# Mutating a minibinder against a Xenorhabdus peptidase C39 domain

The target is a peptidase C39 domain-containing protein from Xenorhabdus.

Target sequence: MSDNLLAGLVLIAGYHGVNLDSQMIKQRFCDENGNVGVTQCLLAAKKNALYARVVKKKIERLKYIQLPALILNKDKSFFILLRAEEDKFLIYDIENKNTKVIDKEKFCNIYTEELLMVSSPKSQGASML

Starting binder: MERLRASFAGLSDEEFEAAFQARLKRLTDELDATDNLSGRERFRAIKALIRAMQDLYIVAVYR

A model of the two together, with the target as the first chain:
């Protein structure tokens, strides 16, 4: 479960040209039980020059946001959303290493309306630390 | 995009679906294989593969 979230973050970081060391993150940013959840991923992203945040977005808004992003599923699993249109969603299933197109009805059944958005900083003169 | 769309020209719906799924599977396998790459090579591969998946998706949706 938690390994899939971190794996997804590492992949999206790579999309933005950022190398995240998953073993270091597991060791330095895990919770008291050794798990890397959303809070830990947000901290790890911040320390590695990525802007990451959890946002609430209705399905109809997903075609307008910056993608790829991590969607939070009702069963507490995670997919990467790669593209959204009105009725079709391109997702990457991290656990099964499978990319698929699902229709809106199926997507509604899994989506919590929360997602982890990830982007590169674009601040003028900002430190990249 | 026009070159990708042309590569599917003349296919029946069944042929298109099979070709689409096969190409999507190849891209997915390549994305998984980027774990074997590092540095700038890895970053370029990830970006290119995700772009290719997105382009393939657009062709399928608007076919």
């Amino acid at each position: 479960m938690s390994d899939n979230l971190l794996a997804g973050l590492v992949l999206i970081a790579g999309y933005h040209g950022v190398n995240l060391d998953s073993q270091m993150i597991k060791q330095r940013f895990c919770d008291e039980n050794g798990n890397v959840g959303v809070t830990q991923c947000l901290l790890a992203a911040k320390k590695n020059a990525l802007y990451a945040r959890v946002v609430k977005k209705k399905i109809e808004r997903l075609k307008y946001i910056q993608l790829p992003a991590l969607i939070l599923n009702k069963d507490k699993s995670f997919f990467i959303l790669l593209r959204a249109e009105e009725d079709k969603f391109l997702i990457y299933d991290i656990e099964n290493k499978n990319t698929k197109v699902i229709d809106k009805e199926k997507f509604c059944n899994i989506y919590t309306e929360e997602l982890l958005m990830v982007s590169s900083p674009k601040s003028q003169g900002a430190s990249m630390l | 995009m026009e070159r990708l769309r042309a590569s599917f020209a003349g296919l029946s719906d069944e042929e298109f679906e099979a070709a689409f799924q096969a190409r999507l599977k190849r891209l997915t396998d390549e994305l998984d294989a980027t774990d074997n790459l590092s540095g700038r090579e890895r970053f370029r591969a990830i970006k290119a593969l995700i772009r290719a998946m997105q382009d393939l998706y657009i062709v399928a949706v608007y076919r």

All structures and binding effects here are computed, and only experiments could confirm them.

## R42E and I50T

What happens when the starting binder, our first incumbent, takes R42E and I50T? In its third helix, R42 grazes target V10, G14 and N19, while I50 packs against target Y15 and L82.

The variant is expected to be a much weaker binder. E42 makes no lasting contact, and T50 reaches only Y15. Threonine may be too short and polar to bridge Y15 and L82, though either mutation could be responsible.

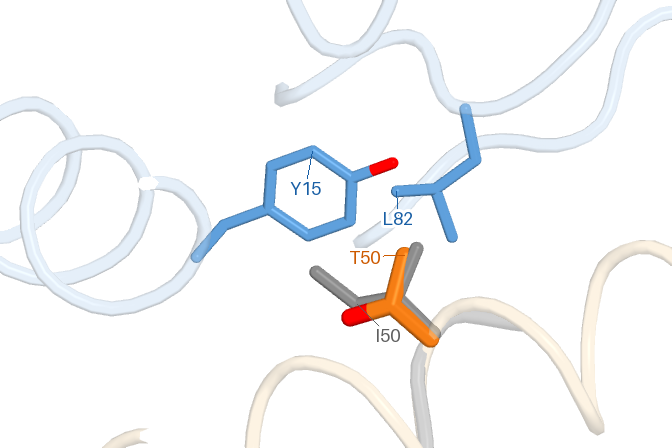
I50T beside target Y15 and L82, with the old side chain gray, the new one orange and target residues blue. Here and below, any dashes link polar atoms that lie close in one sampled model; the text counts only contacts that most of the models share.

## L24I, L31N and F43L

How do L24I, L31N and F43L fare together? In the binder's second helix, L24 touches target T99, and L31 touches target L11 and Y92. F43, in the third, covers target G14, G17, V18 and N19.

A much weaker binder is expected, with no reliable placement on the target. Polar asparagine may suit the hydrophobic contact at 31 poorly, but the effects cannot be separated.

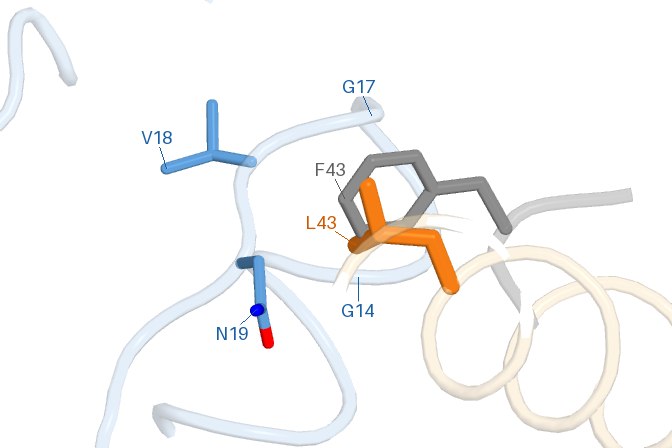
F43L near target G14, G17, V18 and N19.

## S7Q

Does S7Q matter? S7 lies in the binder's first helix and has no persistent target contact.

Predicted binding is essentially unchanged, so the incumbent stays. Q7 also stays clear of the target, which probably explains the tolerance, although binder L31 loses touch with target Y92.

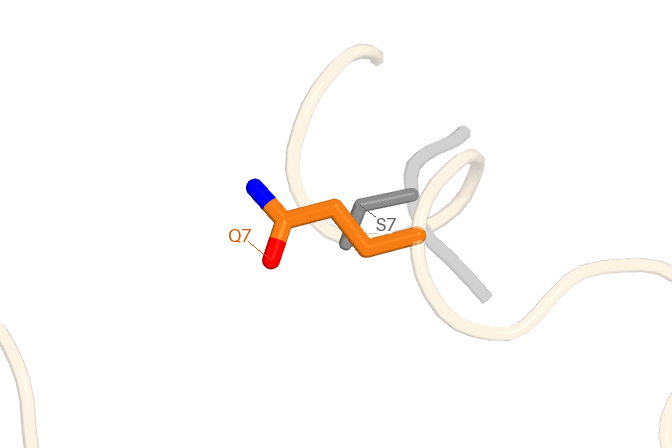
S7Q, with no target residue close enough to draw.

## L24E and I46V

What follows from pairing L24E with I46V? Binder L24 rests on target T99, and I46, in the third helix, fits against target L11, G14 and Y15.

This pair is expected to make a much weaker binder, and its bound position is uncertain. Adding charge at one hydrophobic contact and trimming another could each be costly.

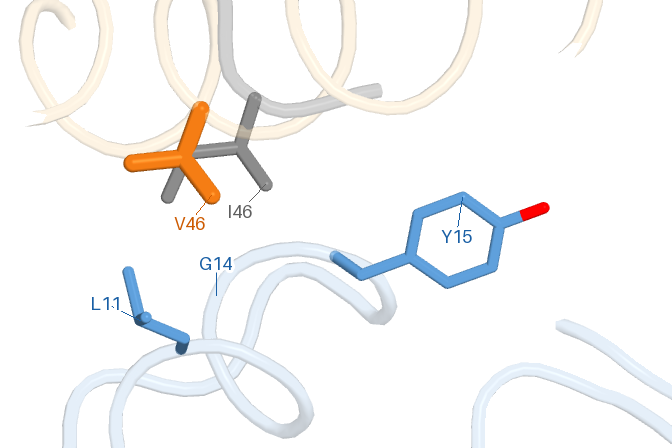
I46V near target L11, G14 and Y15.

## M53Y

What does M53Y do? M53, in the binder's third helix, only brushes target L82, L90 and T99.

The variant is expected to bind far more weakly. Y53 packs on L82 and T99 and hydrogen-bonds to T99, but binder T28 stops packing on target N98 and T99 and shifts toward K97. The rigid ring may gain its contacts by disturbing its neighbors.

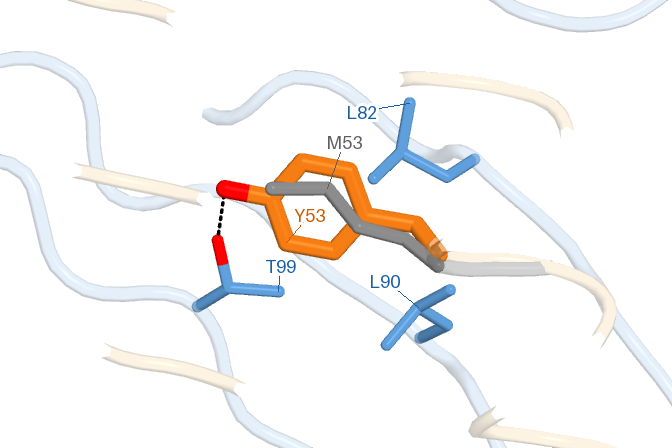
M53Y with target L82, L90 and T99.

## L24E, R42N and K47R

How does the binder respond to L24E, R42N and K47R? L24 contacts target T99, R42 skims target V10, G14 and N19, and K47, in the third helix, lies against target Y15.

Again the expectation is a much weaker binder with no dependable pose. Both variants carrying L24E behave this way, casting suspicion on charge at 24 without isolating it.

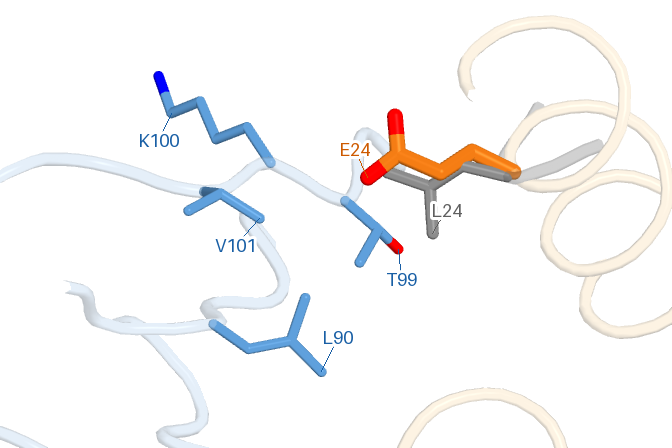
L24E, overlaid on the earlier design's pose, near target L90, T99, K100 and V101.

## I46K

What is the effect of I46K alone? The binder's isoleucine sits against L11, G14 and Y15 on a target helix.

Lysine is expected to give a much weaker binder. It keeps L11 and G14 but loses Y15, while binder L31 and I50 lose target Y92 and L82, respectively. Binder R42 gains a hydrogen bond to target N19, yet a flexible, charged side chain seems a poor substitute on this nonpolar patch.

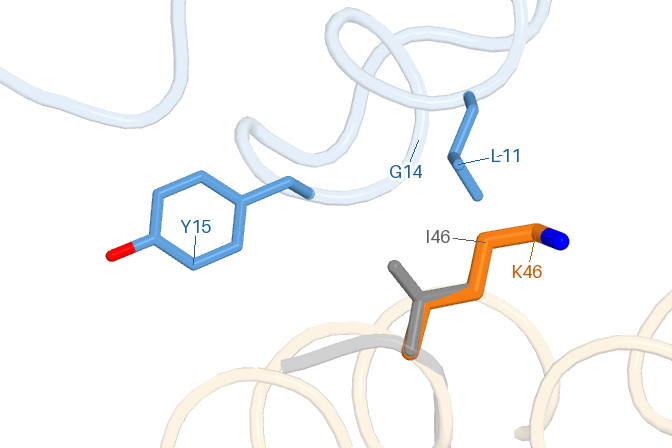
I46K beside target L11, G14 and Y15.

## L31E

What changes with L31E? The binder's leucine packs against target L11 and Y92.

This variant is expected to be a far weaker binder. E31 retains both contacts and adds a hydrogen bond to Y92. That bond probably cannot repay the cost of pulling a carboxylate out of water and placing it beside a leucine.

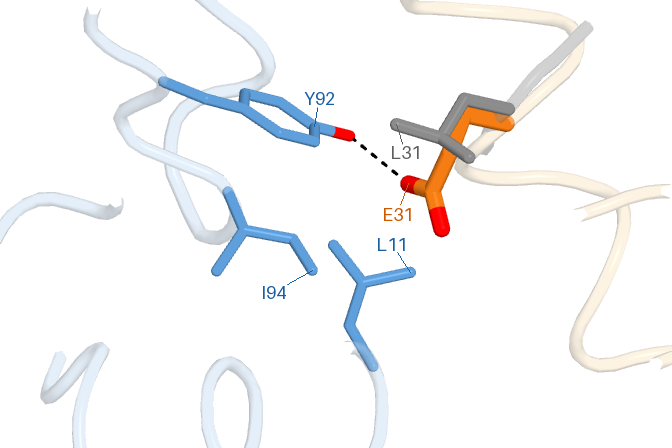
L31E with target L11, Y92 and I94.

## I46W

How does I46W compare with the incumbent, whose I46 touches target L11, G14 and Y15?

It is expected to be a much weaker binder. W46 reaches target V10 but gives up Y15, and binder F43 comes away from target V18 and N19. Since lysine also loses Y15, this site appears to need isoleucine's compact shape as well as its hydrophobicity.

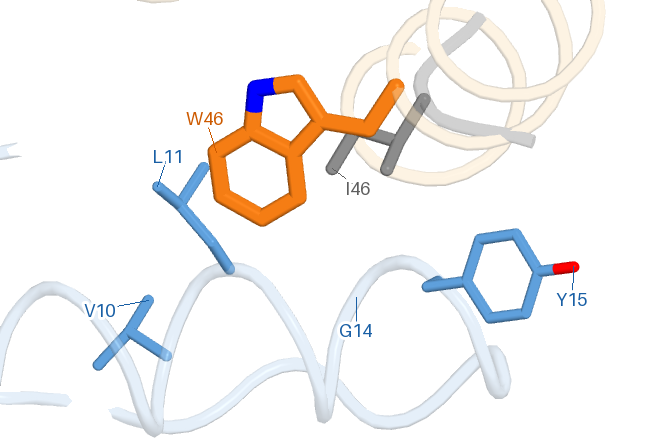
I46W near target V10, L11, G14 and Y15.

## T28Q and F43R

What comes of T28Q with F43R? T28, in the binder's second helix, packs on target Y92, N98 and T99 and hydrogen-bonds to T99. Binder F43 covers target G14 and G17 through N19.

Expected binding is much weaker. Q28 hydrogen-bonds to Y92 and T99, but its packing moves to Y92 and K97. R43 keeps the old contacts and bonds to the G17 backbone. Binder D32 trades its salt bridge with target K97 for a hydrogen bond to Y92. The longer side chains may fit less snugly, though the contacts give no clear cause.

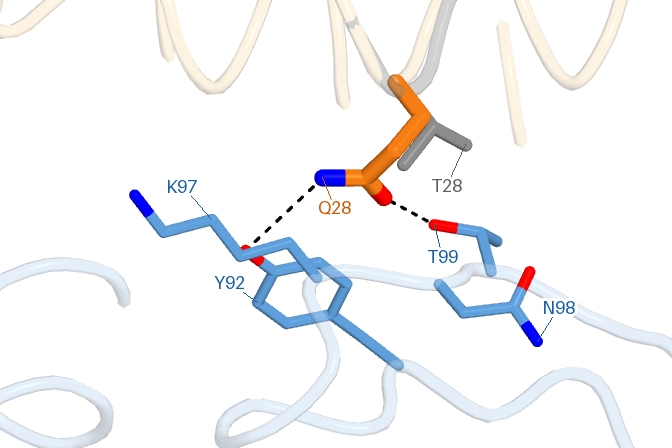
T28Q among target Y92, K97, N98 and T99.

## Y62K

What difference does Y62K make? Near the binder's C-terminus, Y62 packs against target E85 and hydrogen-bonds to it.

The variant is expected to bind about as well as the incumbent, which stays. K62 makes no steady contact, despite having the opposite charge to E85. The tyrosine's interactions apparently contribute little.

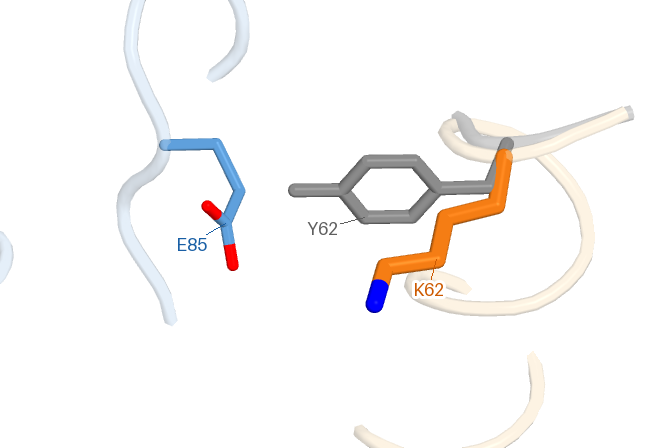
Y62K near target E85.

## D32N, D35E and F43T

Where do D32N, D35E and F43T lead? In the binder's second helix, D32 forms a salt bridge with target K97, while D35 has no regular contact. F43 lies over target G14 and G17 through N19.

The variant is expected to be a stronger binder and becomes the incumbent. N32 hydrogen-bonds to target Y92 and the K97 backbone, and E35 grazes K97. T43 preserves phenylalanine's contacts, and the backbone of binder loop residue G39 now bonds to N19. A smaller residue at 43 may let that loop approach, but no single mutation can be credited.

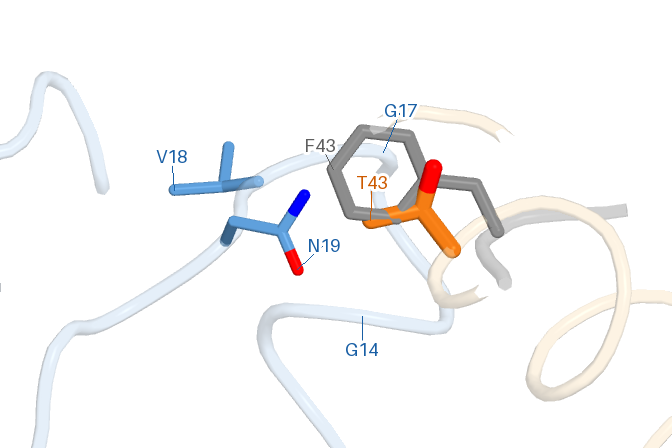
F43T beside target G14, G17, V18 and N19.

## R42F, T43Y and Q54W

What do R42F, T43Y and Q54W do to the binder's third helix? R42 brushes target V10, N19 and L20, and T43 covers target G14 and G17 through N19. Q54 packs on target R83 and hydrogen-bonds to the L82 backbone.

These rings are expected to yield a much weaker binder. F42 packs on target V10, L11 and G14, but Y43 loses V18 and N19, and W54 keeps only R83. Binder G39's bond to N19 also disappears. The combined bulk may prevent a close fit.

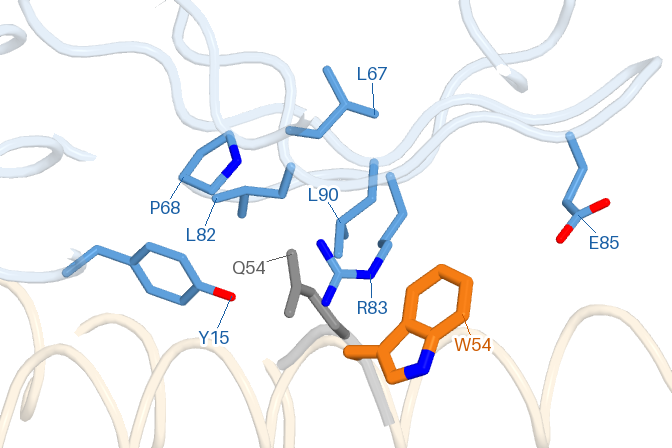
Q54W near target Y15, L82, R83 and L90.

## L24F, L31Y and K47R

How does the incumbent handle L24F, L31Y and K47R? Its L24 touches target T99, L31 touches target L11 and Y92, and K47 touches target Y15.

The result is expected to be a far weaker binder. F24 extends to target L90 and V101, while Y31 and R47 keep the old partners. However, binder F20, T43 and I46 lose target V101, V18 and L11, respectively, suggesting that the larger side chains displace their neighbors.

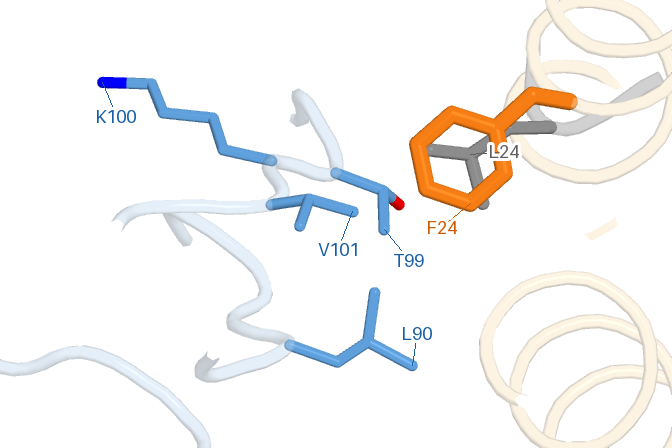
L24F with target L90, T99, K100 and V101.

## F20W and A60K

What happens with F20W and A60K? F20, in the binder's second helix, packs on target V101. A60, late in the third, makes no consistent contact.

A stronger binder is expected, and this variant takes over as incumbent. W20 still touches V101, K60 has no steady partner, and a few contacts elsewhere slip. The broader ring might cover V101 better, but the contacts do not explain the gain or assign it to either mutation.

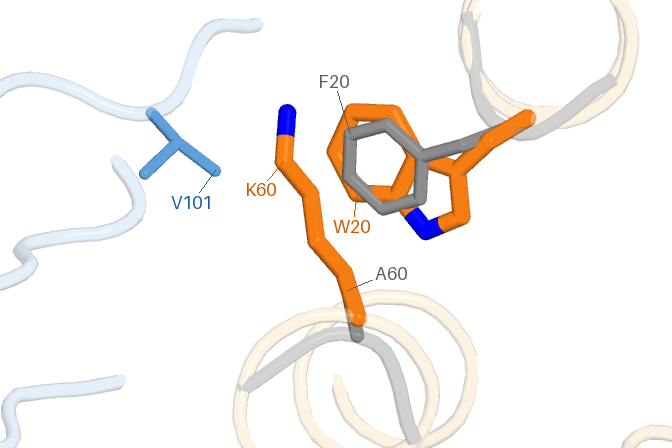
F20W and A60K, with target V101.

## Y57F

What does removing a hydroxyl with Y57F do? Y57, in the binder's third helix, packs among target R83, E85, K88, L90 and V101, and hydrogen-bonds to the E85 and K88 backbones.

The variant is expected to be a stronger binder, making it the incumbent. F57 loses those bonds but keeps the packing and adds target F89. Binder M53 gains contact with target T99, and binder I58 and V61 with E85. Without a hydroxyl to dehydrate and position, the ring may settle more comfortably.

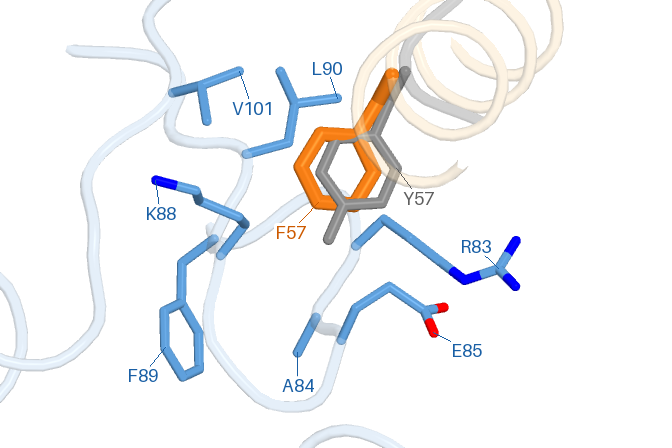
Y57F among target R83, E85, K88, F89, L90 and V101.

## L24T and Q54I

How do L24T and Q54I compare with the incumbent? Binder L24 rests on target T99, and Q54 hydrogen-bonds to the target's L82 backbone.

Expected binding is about equal, so neither mutation is kept. T24 still touches T99, and I54 packs on L82 and R83. Packing may substitute for the hydrogen bond, or the mutations may offset each other.

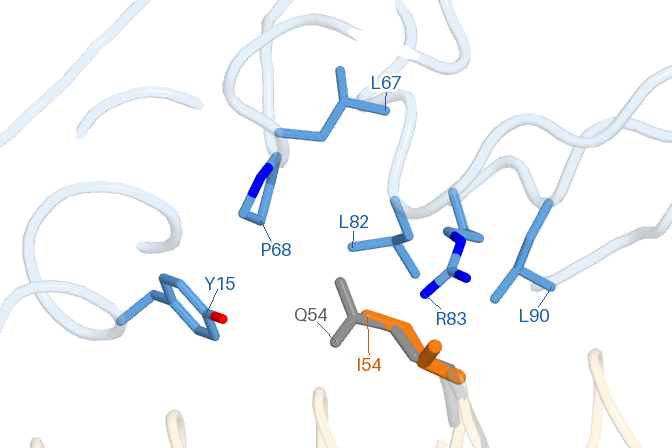
Q54I near target Y15, L82, R83 and L90.

## G39M, R51K and M53R

What results from G39M, R51K and M53R? Binder G39 bonds through its backbone to target N19, R51 in the third helix grazes target Y15, and M53 packs on target L82 and T99.

This variant is expected to be a weaker binder, so the incumbent remains. M39 keeps the bond and adds packing on N19, while K51 still grazes Y15. R53 hydrogen-bonds to T99 but loses L82. As with tyrosine, a polar group at 53 may fit poorly, though the other mutations could contribute.

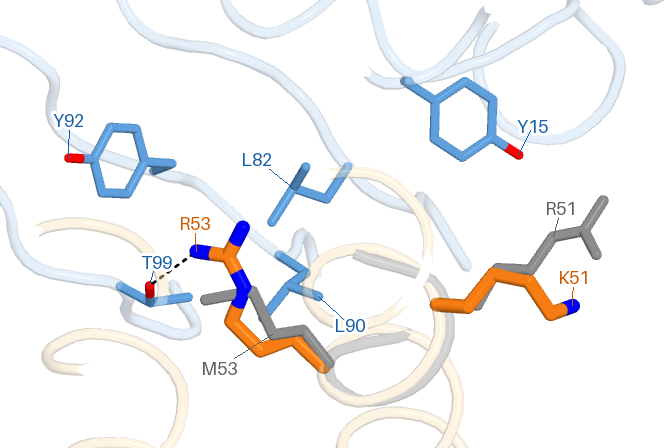
M53R and R51K near target Y15, L82, L90, Y92 and T99.

## The resulting design and what the target favors

The best design carries F20W, D32N, D35E, F43T, A60K and Y57F. It is expected to be a much stronger binder than the start, with a confidently predicted interface.

Final binder: MERLRASFAGLSDEEFEAAWQARLKRLTDELNATENLSGRERTRAIKALIRAMQDLFIVKVYR

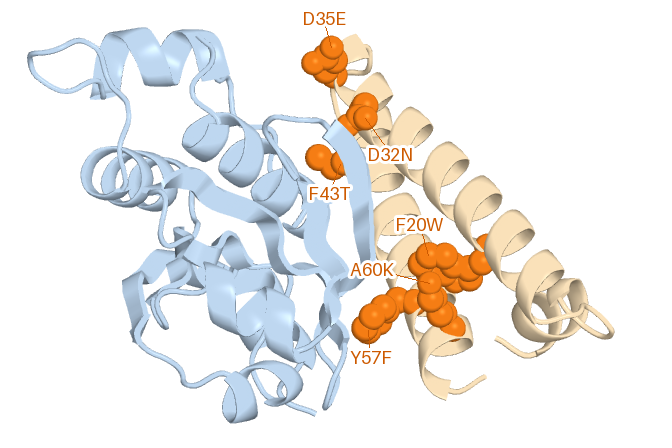
The final complex, with the target pale blue, the binder pale orange and side chains that differ from the start as orange spheres.

The predictions favor closely fitting nonpolar side chains on the binder's second and third helices: L31 against target L11 and Y92, I46 against L11, G14 and Y15, and M53 against L82 and T99. Binder F57 is preferred to tyrosine in the site around target K88, F89 and L90. With less direct evidence, they favor binder I50 across target Y15 and L82, W20 on V101, and an uncharged, modestly sized residue at 24.

Small polar residues appear to suit the flanks, with binder T28 and N32 hydrogen-bonding around target Y92, K97 and T99, and binder T43 and G39 approaching the N19 loop. Binder positions 7 and 62 tolerate the changes tried.

The predictions argue against charge at binder positions 31 and 46, and against large rings at 46 and 53. Here an extra hydrogen bond is worth pursuing only when its chemistry suits the surroundings and the neighboring packing survives.